# Reshaping a Minibinder Surface, One Edit at a Time

The target is a bacterial Activator of Hsp90 ATPase homologue 1/2-like C-terminal domain-containing protein.

Target sequence: MQTIYHDLIINVSREKVFEAVSTPQGLNNWWTLHCKGKPGLNEKYNLYFGEGYDWFASLSKFDENEAIEFSMTDAMEEWLPTSFGFILKQENGDRTSVQFYHKNWNEVSQEFRIASYCWANLLRELKQYLEKGIITPFEDRN

Starting binder, a minibinder and the first incumbent (the best design so far): MDFSKLSKNPMMLLFPYYKVKRSGGKGGERERLIEFLRRVIADENASEVSREVARQVLELALR

Structure prediction before any mutation:
């Protein structure tokens, strides 16, 4: 089993980071086209990216403002056994240490490597959204 | 399959590859995916990240 890891600092409170990665409105501002779900352990999410392009997950970890994990329940075959999550630690001031992971990959495949690169870009967009208030409409994301 | 409506967002470039792989590329889907990825690579309005992901996904599609 292999895990993608990314660490970053986001210069806002962990409550704001947690809202952005846990709520449908938050997820829509940087990642999904139209998310359905609500925060809470075992709650089910539809991560919708367009007709024929949606994933389903359940929250396998939920510690408010500290940690959240999405375990895939219906996605492409390569992602089905996987889970991704965020661990948040308050730094001094309005700074949050974010540890991102995407675990349970079968191997370090080319798909794994491409996904890792895509996650790094998406996490940078999350940081820009939270720190600078930049929201790029889904259809304009390049 | 019509890929022209998909965002050029880097993560969105993986989704059509997975769909074509799952279907076995029937009905010319693999060839249309390859053509789409080549268009993204050549698109001056796509970000460098999206162009790089398209190159890597193209390598997967060509295997």
């Amino acid at each position: 089993m292999q895990t993608i890891y990314h660490d970053l600092i986001i210069n806002v409170s962990r409550e704001k980071v947690f809202e952005a990665v846990s709520t449908p409105q938050g997820l829509n501002n940087w990642w999904t086209l139209h998310c359905k779900g609500k925060p809470g352990l075992n709650e089910k999410y539809n991560l919708y990216f367009g007709e024929g392009y949606d994933w389903f997950a359940s929250l396998s970890k939920f510690d408010e403002n500290e940690a959240i994990e999405f375990s895939m329940t219906d996605a492409m075959e390569e992602w089905l056994p996987t889970s991704f999550g965020f661990i948040l630690k308050q730094e001094n001031g309005d700074r949050t240490s974010v540890q991102f992971y995407h675990k349970n990959w079968n191997e370090v495949s080319q798909e794994f490597r491409i996904a890792s690169y895509c996650w790094a870009n998406l996490l940078r967009e999350l940081k820009q959204y939270l720190e600078k208030g930049i929201i790029t409409p889904f259809e304009d994301r390049n | 399959m019509d890929f022209s409506k998909l965002s050029k967002n880097p993560m969105m470039l993986l989704f059509p590859y997975y769909k074509v792989k799952r279907s076995g590329g029937k009905g010319g889907e693999r060839e249309r995916l390859i053509e789409f990825l080549r268009r993204v690579i050549a698109d001056e309005n796509a970000s460098e990240v999206s162009r790089e992901v398209a190159r890597q996904v193209l390598e997967l599609a060509l295997r």

No binding was measured for this document: every structure, contact and outcome in it is computed.

## The third helix, facing Ile114 and Tyr117

Trial 1. Gln56 of the binder sits on its third helix, against the target's Ile114. Does the variant with leucine in place of Gln56 bind the target more tightly than the incumbent does?

Result: No, just as tightly, by prediction. The incumbent stays as it is. Gln56 rests against Ile114 in the model, and Leu56 rests against the same residue, with no other change in contacts. Leucine is the more greasy side chain and might seem the better partner for isoleucine, but glutamine's carbon chain probably covers Ile114 about as well.

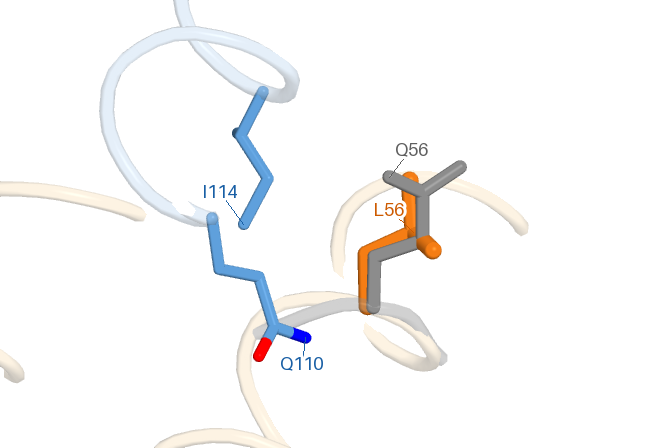
Close-up of leucine in place of Gln56, with the old side chain in gray, the new one in orange and the target's Gln110 and Ile114 in blue. Each close-up shows one of several predicted models, with close polar atoms joined by dashes; only those that persist from model to model count as bonds in the text.

Trial 2. Two edits come together: histidine in place of Val49, at the start of the third helix, and serine in place of Arg63, the binder's last residue. Is the pair harmful or helpful?

Result: Neither, apparently; the prediction is about even, and the incumbent is kept. Val49 lies against the target's Tyr117 and Asn121. His49 keeps both neighbors and adds a hydrogen bond to Tyr117. Arg63 has only a marginal contact with Gln110, and Ser63 has no steady one. Elsewhere, the binder's Asn9 loses its contact with Arg141 and Tyr17 its hydrogen bond to Glu111, while Pro10 gains Cys118. The new polar contact may simply be offset by these losses.

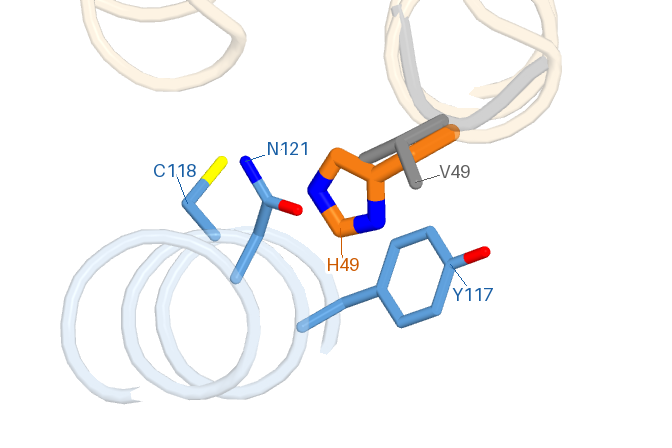
Close-up of histidine in place of Val49, with the target's Tyr117, Cys118 and Asn121.

## The first helix, from Phe49 to Glu111

Trial 3. The next variant carries arginine in place of Met12, on the first helix, and tryptophan in place of Val57, on the third. We are trying to decide which designs to keep, so should this one bind the target worse than the incumbent?

Result: Yes, worse than the incumbent, according to the prediction, so it is set aside. Met12 nestles against the target's Phe49 and Phe138. Arg12 still lies against both, and its side chain hydrogen-bonds to the backbone of Phe49. Trp57 keeps Val57's contact with Ile114 and adds Glu111. Yet the binder's Ser7 loses Phe138, and Asn9 loses its backbone pairing with Arg141. Placing a charge between two phenylalanines is a plausible cost, but the edits were made together, so neither can be singled out.

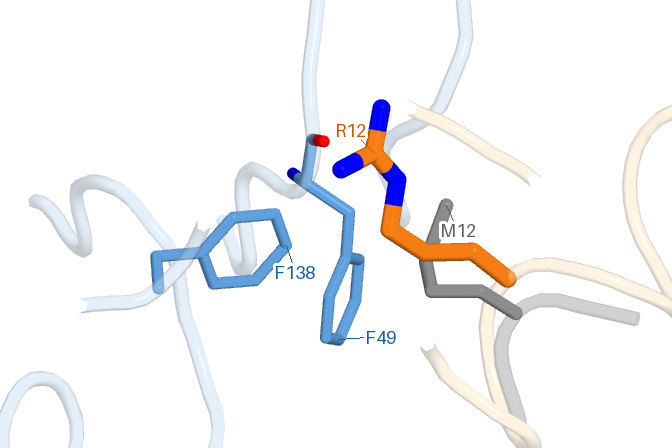
Close-up of arginine in place of Met12, with the target's Phe49 and Phe138.

Trial 4. Tyr18, on the first helix, lies among the target's Met76, Glu78, Trp79 and Glu111. Does the variant with phenylalanine in place of Tyr18 bind more tightly than the incumbent?

Result: No, just as tightly, the model expects, and the incumbent remains. This edit removes only a hydroxyl group. Phe18 keeps Met76, Glu78 and Glu111 but loses contact with Trp79. In the incumbent, Tyr18 makes no hydrogen bond to the target, which probably explains why the hydroxyl is not missed.

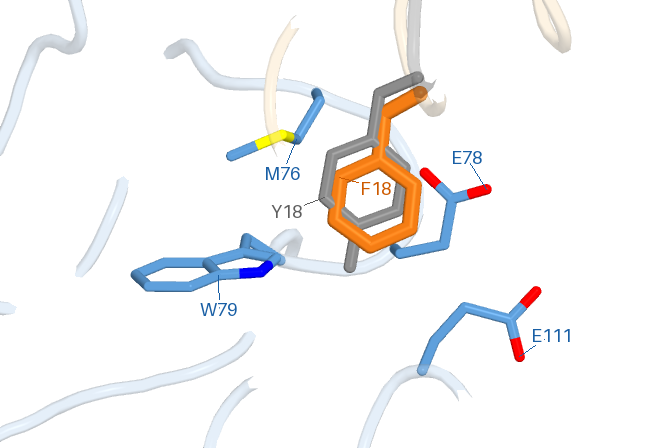
Close-up of phenylalanine in place of Tyr18, with the target's Met76, Glu78, Trp79 and Glu111.

Trial 5. Two neighbors on the first helix change at once: arginine in place of Tyr17 and methionine in place of Tyr18. Are these edits harmful or helpful?

Result: Harmful, apparently, and by a large margin in the prediction; the incumbent stays. Before the change, Tyr17 hydrogen-bonds to the target's Glu111 and lies against it, while Tyr18 covers Met76, Glu78, Trp79 and Glu111. Afterward, the model cannot place the binder reliably, so there are no new contacts to interpret. Arginine's charge should suit Glu111, so charge alone does not account for the drop, and the two edits cannot be separated.

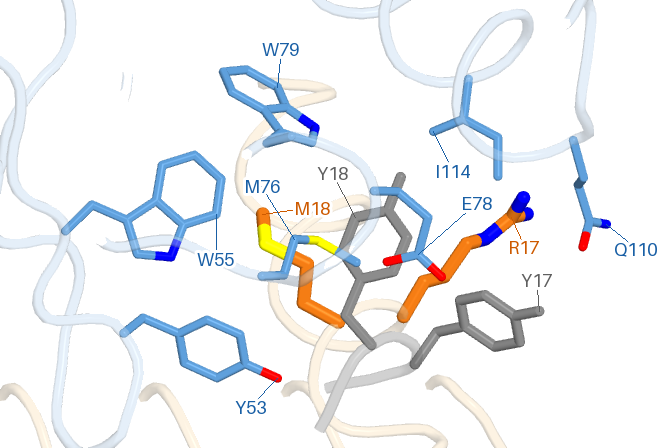
Close-up of arginine in place of Tyr17 and methionine in place of Tyr18, with the target's Tyr53, Trp55, Met76, Glu78, Trp79, Gln110 and Ile114.

Trial 6. Arg22 is near the end of the first helix, at the margin of the interface, where it grazes the target's Ala75. Should the variant with glutamate in place of Arg22 bind worse than the incumbent?

Result: No, it should bind better, by prediction, and it becomes the new incumbent. Glu22 makes only slight contact with Met76 and Glu77. Farther away, Met1 reaches Tyr53, Pro10 reaches Cys118 and Tyr18 hydrogen-bonds to Trp79, while Asn9 loses its contact with Arg141. Glutamate beside the target's Glu77 is not an obvious match of charges, so the local contacts do not explain the gain.

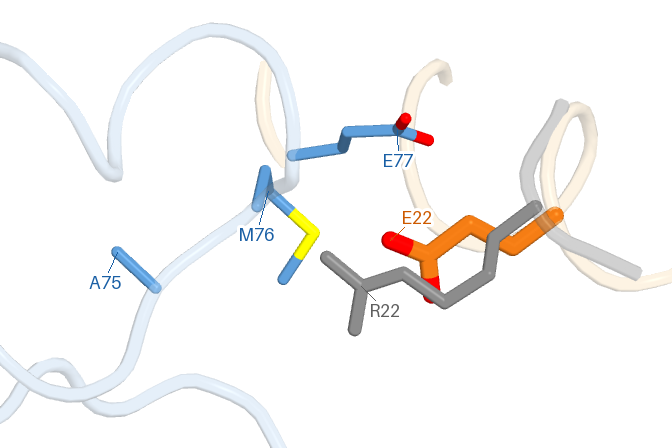
Close-up of glutamate in place of Arg22, with the target's Ala75, Met76 and Glu77.

## The opening loop and the core of the first helix

Trial 7. Asn9 ends the binder's opening loop, where its backbone pairs with the backbone of the target's Arg141. Does the variant with threonine in place of Asn9 bind more tightly than the incumbent?

Result: No, just as tightly, as far as the prediction can tell, and the incumbent is retained. Thr9 gives up the backbone pairing but lies against Arg141 and Asn142. Around it, Tyr18 gains a hydrogen bond to Glu78 and Glu22 one to the backbone of Glu77, while Lys21 loses its salt bridge with Glu78. Threonine is small and uncharged, which probably lets it sit beside Arg141 without penalty.

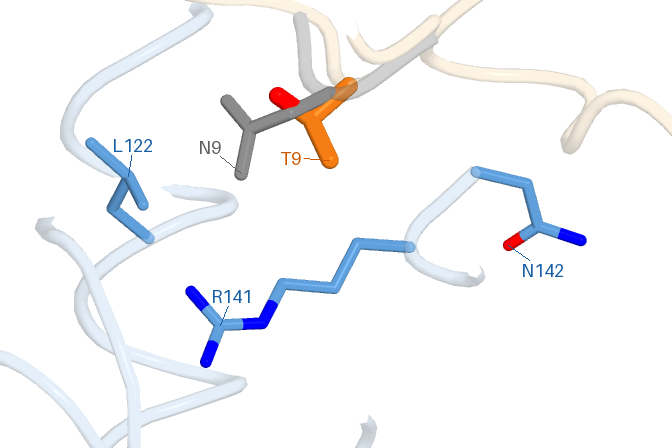
Close-up of threonine in place of Asn9, with the target's Leu122, Arg141 and Asn142.

Trial 8. Pro16 lies within the first helix and just grazes the target's Tyr53. Is alanine in place of Pro16 harmful or helpful?

Result: Helpful, apparently; the variant is predicted to bind better and becomes the incumbent. Ala16 touches Tyr53 as lightly as proline did. Other residues shift: Asn9 meets Arg141, Phe15 meets Trp79 and Lys21 lies against Glu78, while Met1 loses Tyr53, Pro10 loses Cys118 and Tyr17 loses its hydrogen bond to Glu111. Proline fits poorly inside a helix and alanine fits well, so the benefit may come from a steadier helix rather than from contact at this position.

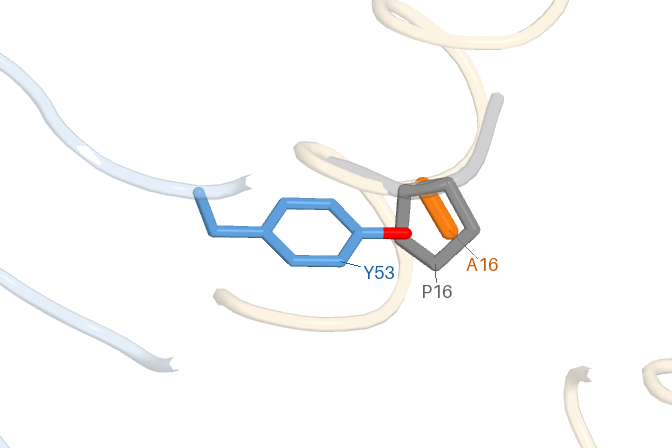
Close-up of alanine in place of Pro16, with the target's Tyr53.

Trial 9. Leu6, in the opening loop, rests against the target's Tyr53. Should the variant with valine in place of Leu6 bind worse than the incumbent?

Result: No, about the same as the incumbent, the model predicts, so nothing is carried forward. Val6 keeps the contact with Tyr53, and no others change. Both side chains are greasy, and the slightly smaller one seems to be enough here.

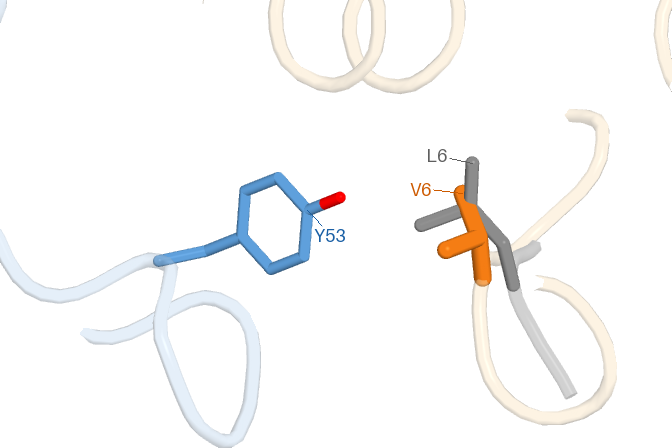
Close-up of valine in place of Leu6, with the target's Tyr53.

Trial 10. Threonine in place of Asn9 returns, now joined by phenylalanine in place of Met11 on the first helix. Does this double variant bind more tightly than the incumbent?

Result: Yes, more tightly, by prediction, and it is the new incumbent. Met11 sits among the target's Trp79, Cys118, Trp119 and Leu122; Phe11 keeps all four and adds Ala115. Thr9 again touches Arg141 and Asn142. Ser50 also regains a hydrogen bond to the backbone of Asn142, while Ser7 loses one to the backbone of Arg141. Threonine alone was about even in trial 7, though before alanine arrived at position 16, so the broad aromatic ring of Phe11 probably contributes to the gain.

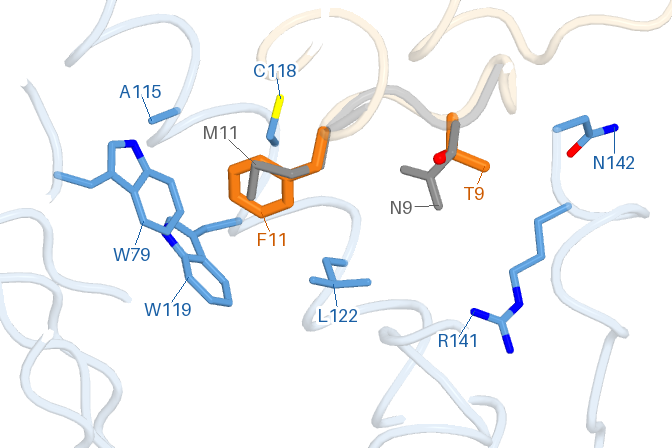
Close-up of phenylalanine in place of Met11 and threonine in place of Asn9, with the target's Trp79, Ala115, Cys118, Trp119, Leu122, Arg141 and Asn142.

## Around Asn142, and back along the first helix

Trial 11. Ser50, near the start of the third helix, hydrogen-bonds through its side chain to the backbone of the target's Asn142. Is arginine in place of Ser50 harmful or helpful?

Result: Harmful, apparently; binding is predicted to be worse, and the incumbent stays. Arg50 loses the hydrogen bond and only brushes Asn142. Thr9 also loses Asn142, Met12 loses Phe138 and Tyr17 loses Glu111. New hydrogen bonds from Ser7 to the backbone of Phe138 and from Glu59 to Gln110 do not make up the difference. Arginine is probably too bulky for a place that suits a small polar side chain.

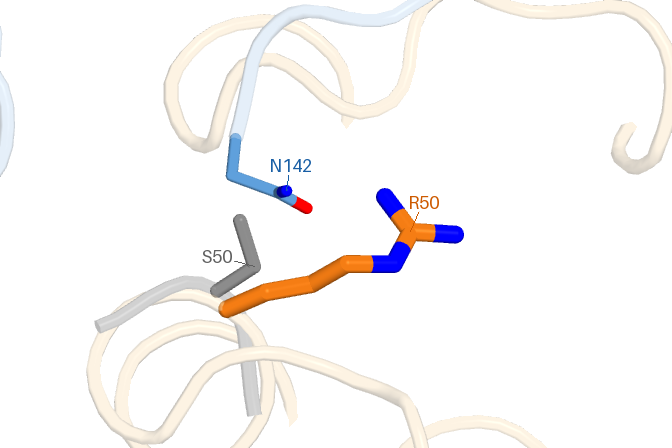
Close-up of arginine in place of Ser50, with the target's Asn142.

Trial 12. Position 16 of the first helix is revisited, with proline in place of Ala16. Should this variant bind worse than the incumbent?

Result: Yes, worse than the incumbent, by prediction, and alanine is kept. Pro16 actually makes fuller contact with Tyr53 than Ala16 does, and Tyr17 gains a hydrogen bond to Glu111. Against that, Lys21 loses its salt bridge with Glu78, and Thr9 and Ser47 both lose Asn142. As in trial 8, proline's poor fit within a helix is the likely reason.

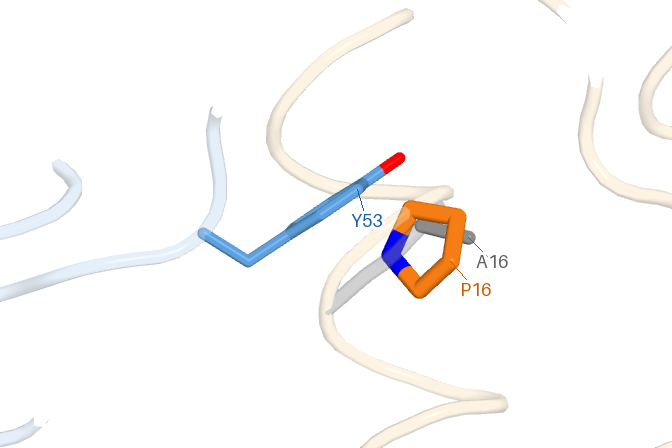
Close-up of proline in place of Ala16, with the target's Tyr53.

Trial 13. Tyr18 still lies among the target's Met76, Glu78, Trp79 and Glu111. Does the variant with alanine in place of Tyr18 bind more tightly than the incumbent?

Result: No, just as tightly, the prediction suggests, and the incumbent is unchanged. Ala18 keeps only Met76. Lys8 gains Asn142 and Lys19 gains Gly52, which may offset part of the loss. Despite its many contacts, the large side chain at position 18 seems to add little.

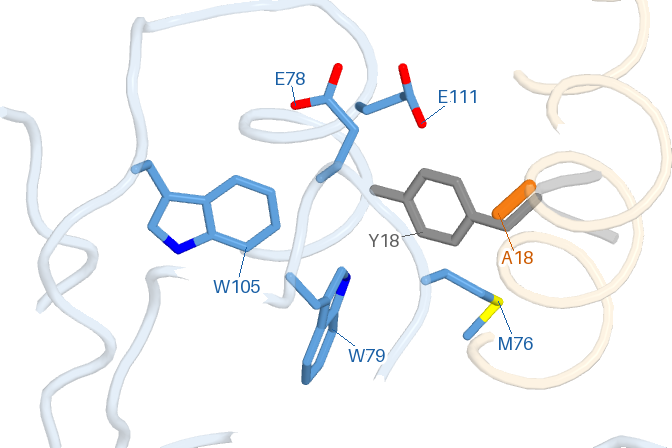
Close-up of alanine in place of Tyr18, with the target's Met76, Glu78, Trp79, Trp105 and Glu111.

Trial 14. Phe11 sits among the target's Trp79, Ala115, Cys118, Trp119 and Leu122. Is tyrosine in place of Phe11 harmful or helpful?

Result: Neither, apparently; the two are predicted to be about equal, and phenylalanine stays. Tyr11 keeps Leu122 but otherwise changes partners, meeting Trp31 and Phe49 and hydrogen-bonding to the backbone of Trp31. Tyr17 and Tyr18 gain hydrogen bonds to Glu111 and Glu78, while Met12 loses Phe138 and Phe15 loses Trp79. Both side chains are aromatic, which probably matters more here than the added hydroxyl.

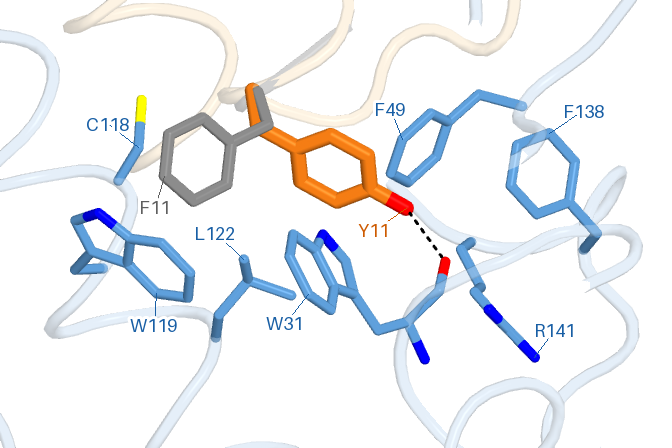
Close-up of tyrosine in place of Phe11, with the target's Trp31, Phe49, Cys118, Trp119, Leu122, Phe138 and Arg141.

## The opening loop beside Phe138 and Arg141

Trial 15. Ser7, in the opening loop, rests against the target's Phe138. Should the variant with arginine in place of Ser7 bind worse than the incumbent?

Result: No, about the same as the incumbent, by prediction, and serine remains. Arg7 keeps Phe138, extends over Glu139 and hydrogen-bonds to that residue's backbone. A positive charge is welcome near glutamate, yet the extra contacts bring no predicted advantage.

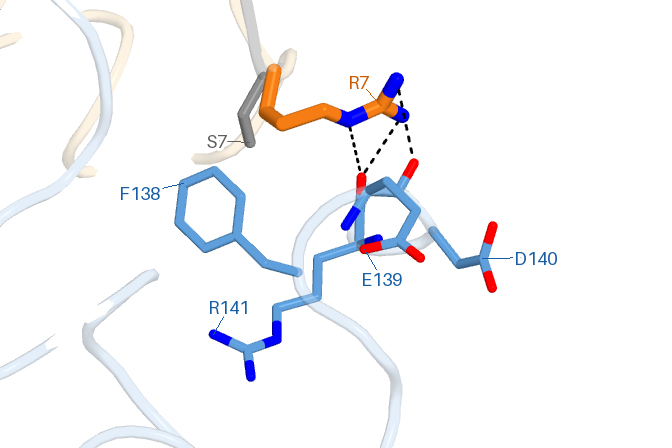
Close-up of arginine in place of Ser7, with the target's Phe138, Glu139, Asp140 and Arg141.

Trial 16. Two arginines arrive together: one in place of Thr9, in the loop, and one in place of Lys19, on the first helix. Does this variant bind more tightly than the incumbent?

Result: No, less tightly, the model predicts, and the incumbent stands. Arg9 hydrogen-bonds to the backbone of Trp30 and Trp31 and touches Phe138, but it also brings its positive charge close to the target's Arg141. Arg19 keeps Tyr53 and hydrogen-bonds to the backbone of Glu51 instead of Gly52. Ser7 loses Phe138, and Asn45 and Ser47 lose backbone hydrogen bonds to Asn142. Repulsion between the arginines is a likely factor, though the edits were not tested apart.

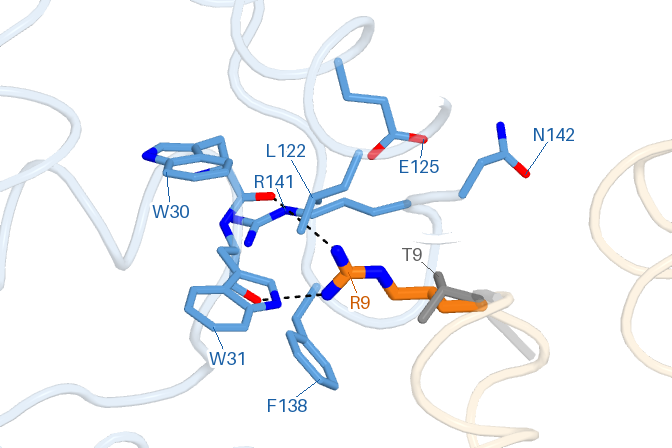
Close-up of arginine in place of Thr9, with the target's Trp30, Trp31, Leu122, Glu125, Phe138, Arg141 and Asn142.

The best design overall is the one from trial 10, predicted to be far better than the start. It carries threonine at 9, phenylalanine at 11, alanine at 16 and glutamate at 22.

Final binder sequence: MDFSKLSKTPFMLLFAYYKVKESGGKGGERERLIEFLRRVIADENASEVSREVARQVLELALR

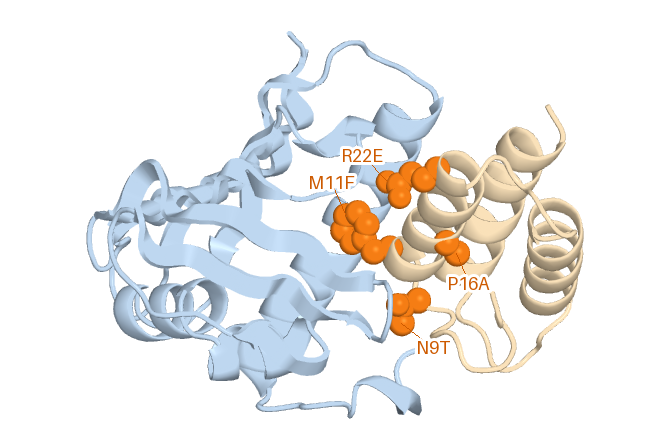
The whole final complex, with the target in pale blue, the binder in pale orange and the side chains that differ from the start as orange spheres.

## What this target wants from a binder

The predictions favor a greasy first helix. Position 11 calls for a broad side chain among Trp79, Ala115, Cys118, Trp119 and Leu122; phenylalanine and tyrosine rank alike there. Met12 and Phe15 fill the neighboring ground around Phe49, and a charge at position 12 is suspect, though it was tried only alongside another edit. Position 16 wants a residue at ease in a helix: alanine is favored over proline in both directions.

Near the target's Arg141 and Asn142, small polar side chains do well. Serine at 50 is worth keeping and arginine there is best avoided. At position 9, asparagine and threonine are both acceptable, while arginine risks a clash of charges.

Some positions are forgiving. Leucine or valine serves at 6, serine or arginine at 7, glutamine or leucine at 56, and tyrosine, phenylalanine or alanine at 18. Changing 17 and 18 together to arginine and methionine is predicted to be very costly; since 18 tolerates other edits, Tyr17 deserves caution, although it was never tested alone. Glutamate at 22 is favored over arginine for reasons the contacts do not reveal.